Our target is a DUF3284 domain-containing protein from Ligilactobacillus: MMMKVKTKLNVSAEFLYQRLIQTALDDLSQELGYQAAASELAGAKYQAGNEEYKAAVTVLAVEQNQSYHYMVELAQGQLMRSYDLKKLGANQVELVYQSQLVAKNWLAKFELAISDFFLGWLKSYNYKKLLKQLELSYSL

We start from this 69-residue minibinder: MDVIEYLKKIADKNLKELIEAKKELEKEEAEFISSSNFNSEEDIAEAISYFGLRIGLGIYIAELNFQPI

Co-folded model of the target and the binder:
């Protein structure tokens, strides 16, 4: 199942974009041994996560202040995520967020169905709350 | 086990707190399974609730670990 959120945030497109890619920049920079530029993210593949949840991340697309798409190779399948930004003003942006875990086999597909059934509400609730917190951090 | 009440209990937890909550859930699940005779529909429903929450939390935690915002 795909989770999709389309919403307006009272932050600049530049602020949101930089926050979206910062972790990827940090991870890639550590792997390269120097500070990576955002232009080096497109097509990059690196290991990310902590000791329990390490996974390969592939950056699929990066367009300055407009988009950030990536894939994570999890045990259950490929986690596909996309952030698409439309600038609405100096301090307002429209975000289209999509997240989909594409199951690698029938057992993973069954487990994802269970997760969506039991936790679907929680996932949506927490993401909306996280976006609100981000918006508040911009105002401070 | 009341699934909705449990979800409300963990609704505002961050990634680290969710990992810890899942560990607690696993302990409770193990204790229930070892102590139950499964002689009733209530015991079966309880086991299903633990199983669904554990599987669901595991996937959610994995997804959340790679969420920049």
């Amino acid at each position: 199942m795909m989770m999709k959120v389309k919403t307006k945030l009272n932050v600049s497109a530049e602020f949101l974009y930089q926050r979206l890619i910062q972790t990827a920049l940090d991870d890639l920079s550590q792997e390269l041994g120097y500070q990576a530029a955002a232009s080096e993210l497109a097509g990059a593949k690196y290991q990310a996560g902590n000791e329990e949840y390490k996974a390969a991340v592939t950056v699929l697309a990066v367009e300055q202040n407009q988009s950030y798409h990536y894939m994570v190779e999890l045990a259950q399948g490929q986690l596909m995520r996309s952030y698409d930004l439309k600038k609405l003003g100096a301090n307002q942006v429209e975000l289209v967020y999509q997240s989909q875990l594409v199951a690698k086999n029938w057992l993973a597909k069954f487990e994802l169905a269970i997760s969506d059934f039991f936790l679907g509400w929680l996932k949506s609730y927490n993401y909306k709350k996280l976006l609100k917190q981000l918006e508040l951090s911009y105002s401070l | 086990m009341d699934v909705i009440e449990y979800l409300k209990k963990i609704a505002d937890k961050n990634l680290k707190e969710l990992i810890e909550a899942k560990k607690e859930l696993e302990k409770e699940e193990a204790e229930f399974i070892s102590s139950s005779n499964f002689n009733s529909e209530e015991d079966i429903a309880e086991a299903i609730s633990y199983f669904g929450l554990r599987i669901g939390l595991g996937i959610y935690i994995a997804e959340l670990n790679f969420q920049p915002i």

The site has a helical side and a sheet side. The binder's first and third helices lie against a largely hydrophobic helical stretch of the target, including I114, F118, L119 and L122. The end of the third helix and the tail beyond it reach the target's strands, around Y70, V72, R81 and Y83.

Every structure and every change in binding you will meet here is computed, and none has been measured. Each trial makes one or two swaps in the best design so far, the incumbent, and is judged against it.

Trial 1 swaps Q to Y at position 67, in the binder's tail. The glutamine rests against the target's R81 and Y127 and hydrogen-bonds to Y97. Predicted affinity falls. Tyrosine touches the same neighbours but lacks the hydrogen bond, so the extra bulk seems a poor substitute for that polar link.

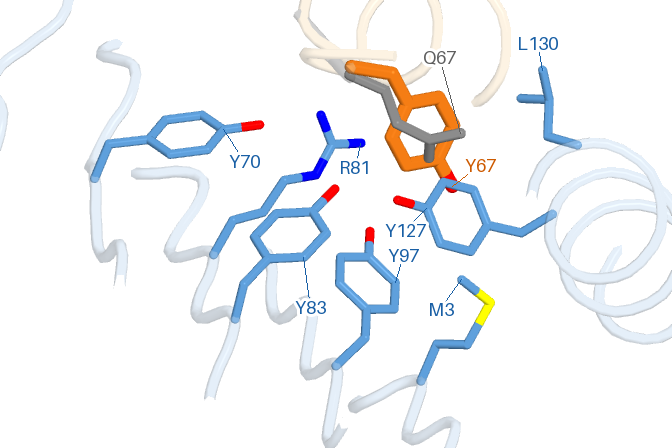
Q to Y at position 67, with the old side chain gray, the new one orange, and target residues including R81, Y97 and Y127 blue. Dashes in these pictures mark polar contacts in a single prediction; the discussion ignores those that don't recur across predictions.

Trial 2 swaps S to Q at position 35, a second-helix residue with no lasting contact with the target. The swap is predicted to be neutral. Glutamine finds no partner either, probably because it lies too far away.

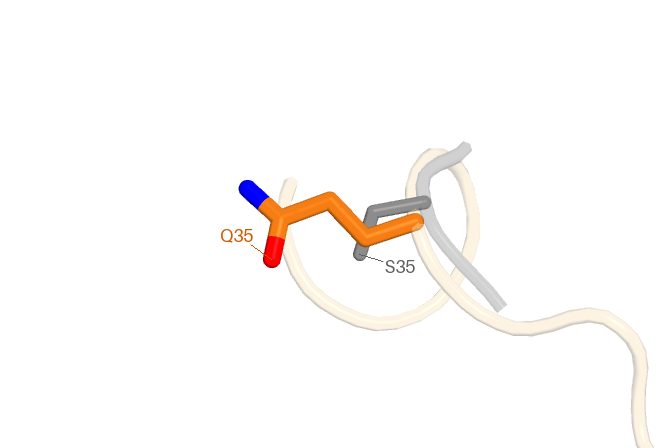
S to Q at position 35, with no target residue close enough to draw.

In trial 3 we have I to F at position 55, where the third helix meets the target's E111 and I114. This is predicted to be harmful. The ring keeps both neighbours, but hydrogen bonds to the target's N126 and Y97 disappear elsewhere. Perhaps the larger side chain shifts how the binder sits.

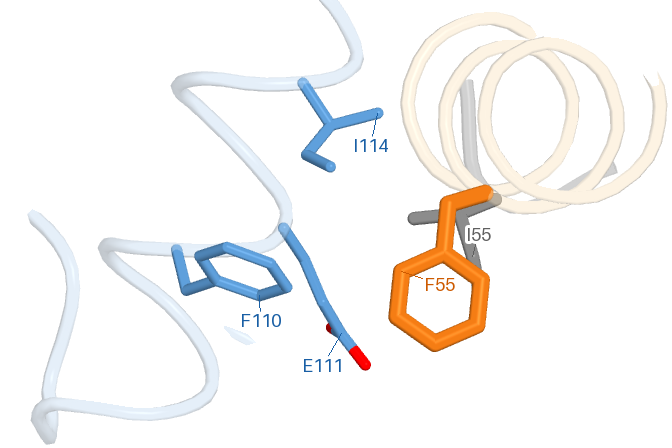
I to F at position 55, beside the target's F110, E111 and I114.

Trial 4 swaps F to H at position 66, at the end of the third helix. Phenylalanine nestles among the target's A48, G49, Y53, A55, V57, V72 and L74, while its backbone hydrogen-bonds to Y70 and R81. Predicted affinity is about the same, and the incumbent stays. Histidine packs only against V72, but keeps the backbone bonds and adds a hydrogen bond to the backbone of Y53, which may offset the lost packing.

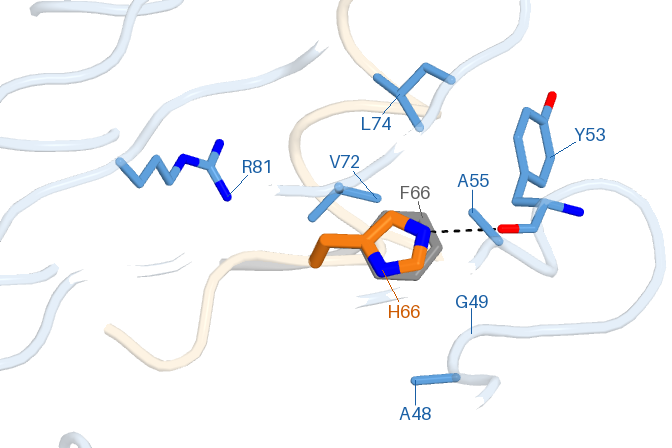
F to H at position 66, among target residues including Y53, V72 and L74.

Trial 5 pairs G to K at position 56 with E to Q at position 63, both in the third helix. The glycine's backbone hydrogen-bonds to the target's S115; the glutamate has a salt bridge to K123 and a backbone bond to R81. Predicted affinity falls sharply. The binder's K56 presses against the target's I114 and S115, bonding to the backbone of I114. Its Q63 keeps the R81 bond, touches L79, and trades the salt bridge for a hydrogen bond. Crowding, the lost charge, or both could be responsible.

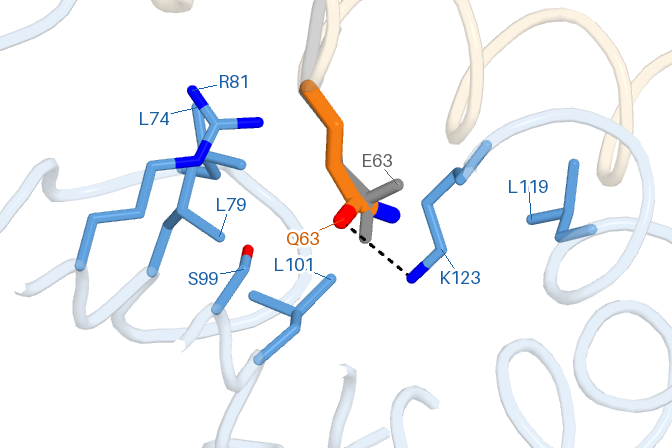
E to Q at position 63, near the target's L79, R81 and K123.

Trial 6 swaps G to K at position 58, a third-helix residue without a steady partner on the target. Predicted affinity rises, and this design becomes the incumbent. The lysine forms a salt bridge with the target's E111. Its long, positive side chain likely helps by reaching a charge that glycine could not.

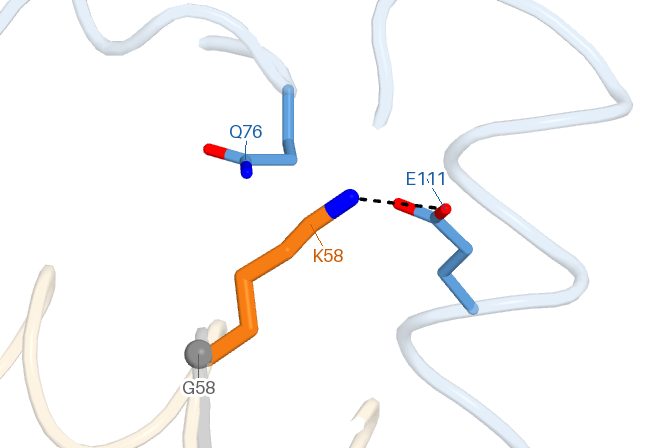
G to K at position 58, with the target's Q76 and E111.

Trial 7 combines A to K at position 11 with F to H at position 66. The alanine, in the first helix, touches the target's Y125 and bonds through its backbone to N126; the phenylalanine occupies the pocket by V72 and L74. Together they are predicted to be harmless, though neither is kept. Lysine lies against Y125 and hydrogen-bonds to it, while histidine again exchanges packing for a bond to the target's Y53 backbone. Gains and losses may roughly cancel.

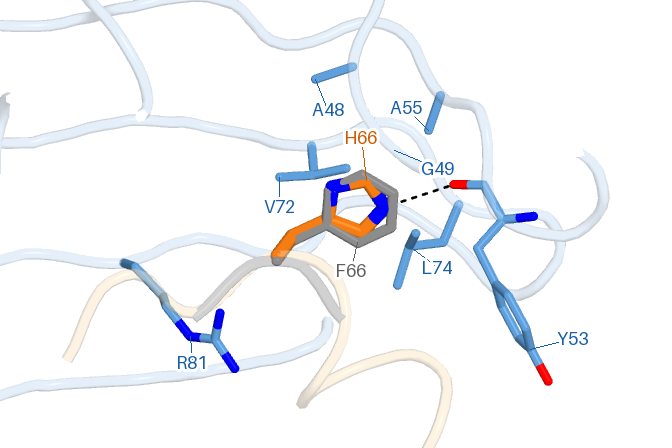
F to H at position 66, with the target's Y53, V72, L74 and R81.

Trial 8 brings I to R at position 61 and N to W at position 65. Both original residues lean from the third helix onto the target's Y53. The pair is predicted to be very harmful. The binder can no longer be placed reliably, so we have no new contacts to read. Possibly these large side chains cannot both fit beside that target loop.

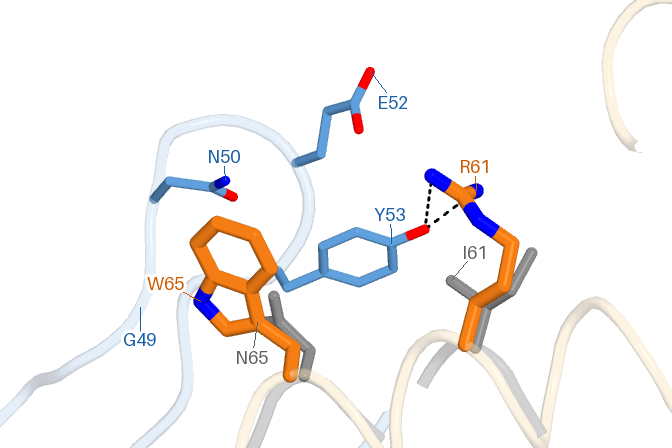
I to R at position 61 and N to W at position 65, near the target's N50, E52 and Y53.

Trial 9 swaps A to L at position 11, the alanine beside the target's Y125 and N126. Predicted affinity hardly moves, so alanine stays. Leucine reaches the target's W121, L122 and Y125, but the backbone bond to N126 is gone, which may cancel the benefit of covering more hydrophobic surface.

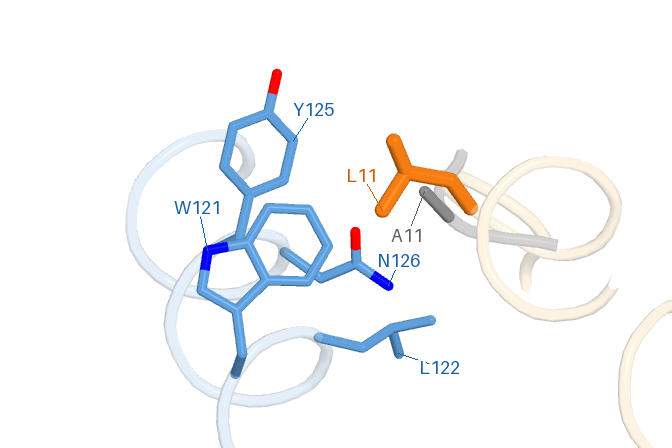
A to L at position 11, with the target's W121, L122, Y125 and N126.

In trial 10, the swap is K to M at position 8, a first-helix lysine that makes no persistent contact with the target. It is predicted to be neutral. Methionine also stays clear of the target, suggesting that this charge matters little to the interface.

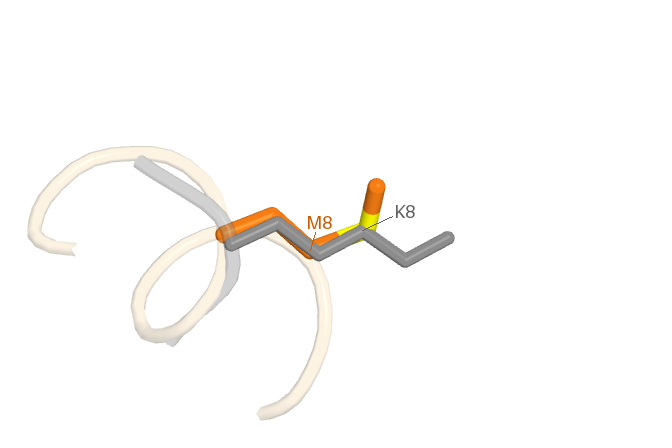
K to M at position 8, with no target residue near enough to show.

Trial 11 joins G to Y at position 56 with I to M at position 69. The glycine has its backbone bond to the target's S115, and the isoleucine, at the tail's tip, touches the target's R19 and L20. Predicted affinity is much lower. Methionine keeps its neighbours and adds L134. Tyrosine spreads over S115, F118, L119 and L122, but the backbone bond goes, as does packing by the binder's I10, A11 and L57. The ring may wedge the helices apart, although we cannot separate the two swaps.

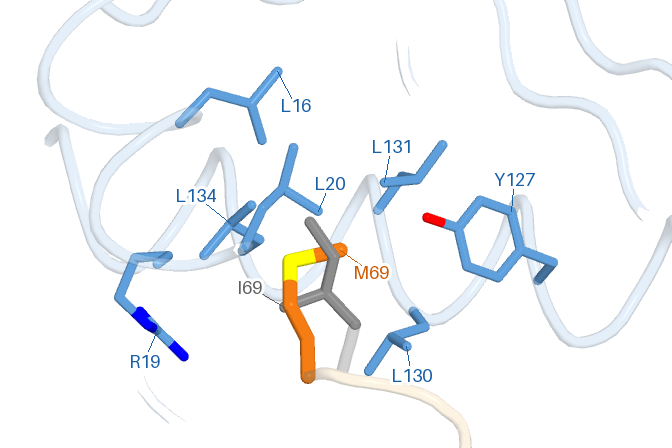
I to M at position 69, among target residues including R19, L20 and L134.

Trial 12 swaps F to V at position 51, where the third helix rests on the target's I114. The change is predicted to be deleterious. Valine has no steady hold on the target, presumably because it is too short to span the gap.

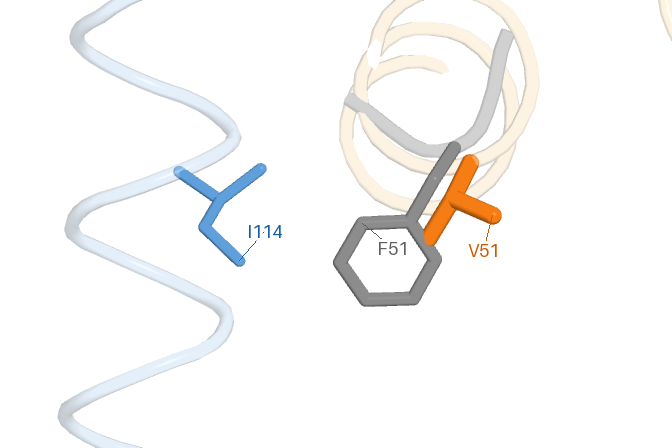
F to V at position 51, beside the target's I114.

Trial 13 makes two third-helix swaps, Y to F at position 60 and A to Q at position 62. The tyrosine lies on the target's L119, L122 and K123 and hydrogen-bonds to N126; the alanine only grazes Y53 and L74. The pair is predicted to be beneficial, and both join K58 in the incumbent. Phenylalanine preserves the packing and now touches N126 without bonding to it. Glutamine settles against the target's Y53 and hydrogen-bonds to Q76. That longer reach is a plausible source of the gain, but this trial cannot divide the credit.

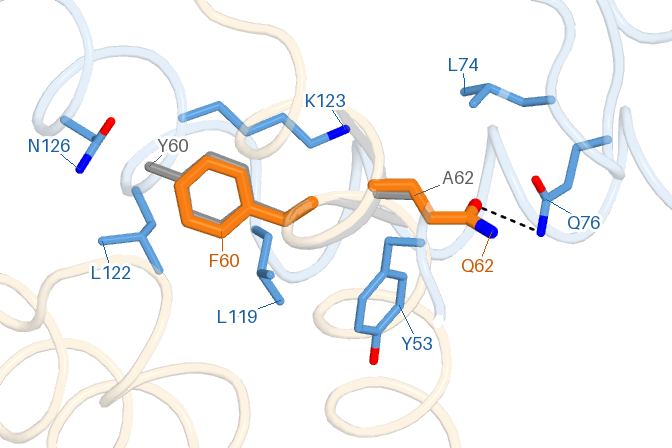
Y to F at position 60 and A to Q at position 62, with target residues including Y53, Q76, L122 and N126.

Trial 14 tries F to L at position 60 with F to W at position 66. The first ring contacts the target's L119, L122, K123 and N126, and the second sits in the pocket by V72. Predicted affinity falls steeply. Leucine misses N126, tryptophan adds the target's L79, and the binder's G56 loses its bond to S115. Shrinking one anchor while enlarging the other may tilt the helix, though either swap could dominate.

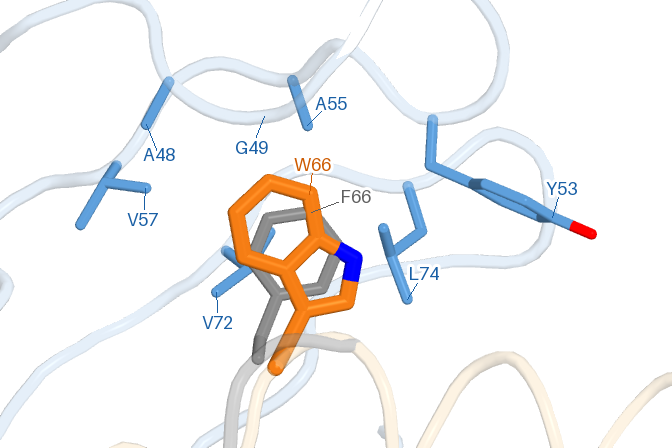
F to W at position 66, among target residues including A55, V57, V72 and L74.

Trial 15 swaps F to W at position 60, the ring lying on the target's L119, L122, K123 and N126. Here predicted affinity is lower. Tryptophan has the same partners, so its own contacts do not explain the result. The first helix's contacts rearrange, with the binder's L7 leaving L119, which hints that the larger ring disturbs its neighbours.

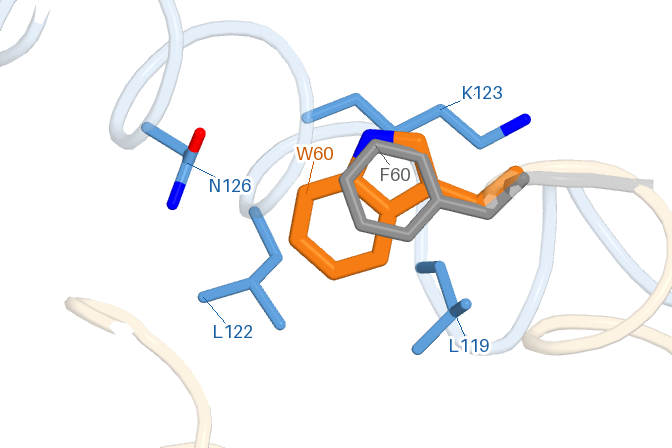
F to W at position 60, against the target's L119, L122, K123 and N126.

Trial 16 combines I to Y at position 59 with F to P at position 60. The isoleucine fits among the target's Q76, L112 and S115, next to the phenylalanine on its L119 and L122 patch. This is predicted to be strongly deleterious, and no trustworthy bound arrangement emerges. Proline lacks the backbone hydrogen that a helix needs and may distort this one; tyrosine may also be too bulky.

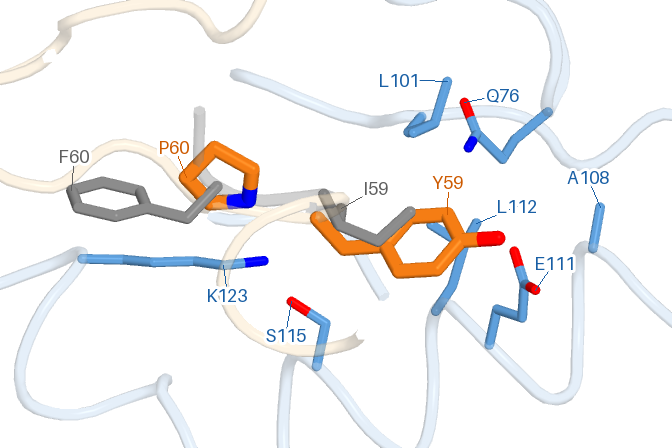
I to Y at position 59 and F to P at position 60, laid onto the earlier design's pose near the target's Q76, L112, S115 and K123.

Trial 17 swaps Q to N at position 62, where glutamine touches the target's Y53 and hydrogen-bonds to Q76. Predicted affinity falls. Asparagine keeps the hydrogen bond but loses Y53, and the tail's tip shifts as well. Being one carbon shorter, it apparently cannot serve both partners.

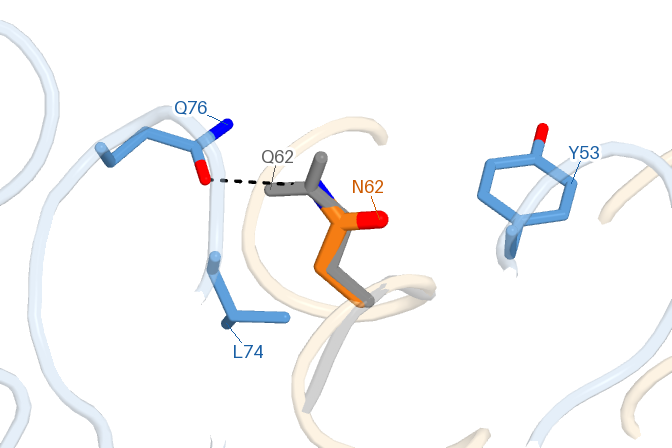
Q to N at position 62, with the target's Y53, L74 and Q76.

The best design overall is therefore the one from trial 13, with predicted affinity far higher than at the start. It carries G to K at position 58, Y to F at position 60 and A to Q at position 62, and its interface is modelled with confidence.

Here is its sequence: MDVIEYLKKIADKNLKELIEAKKELEKEEAEFISSSNFNSEEDIAEAISYFGLRIGLKIFIQELNFQPI

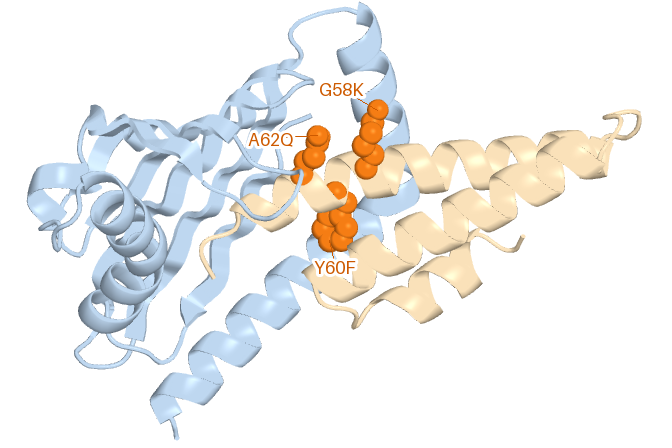
The whole final complex, with the target pale blue, the binder pale orange, and side chains that differ from the start as orange spheres.

So what does this target want? The predictions favor a binder whose third helix carries the interface, supported by hydrophobic residues on the first helix and tail. Along that helix, they favor a large hydrophobic residue at 51, isoleucine over phenylalanine at 55, and a positive charge at 58 facing the target's E111. They prefer a single aromatic ring at 60, and at 62 an amide long enough to reach both Y53 and Q76 on the target. Binder position 66 accepts phenylalanine or histidine, 67 does better with glutamine than tyrosine, and 8, 11 and 35 tolerate the swaps tried.

The strongest warnings come from paired swaps, so individual blame is uncertain. With that caution, the predictions favor keeping the binder's small G56, its I59 and its charged E63, and avoiding proline within the third helix, added bulk at both 61 and 65, and leucine at 60 combined with tryptophan at 66.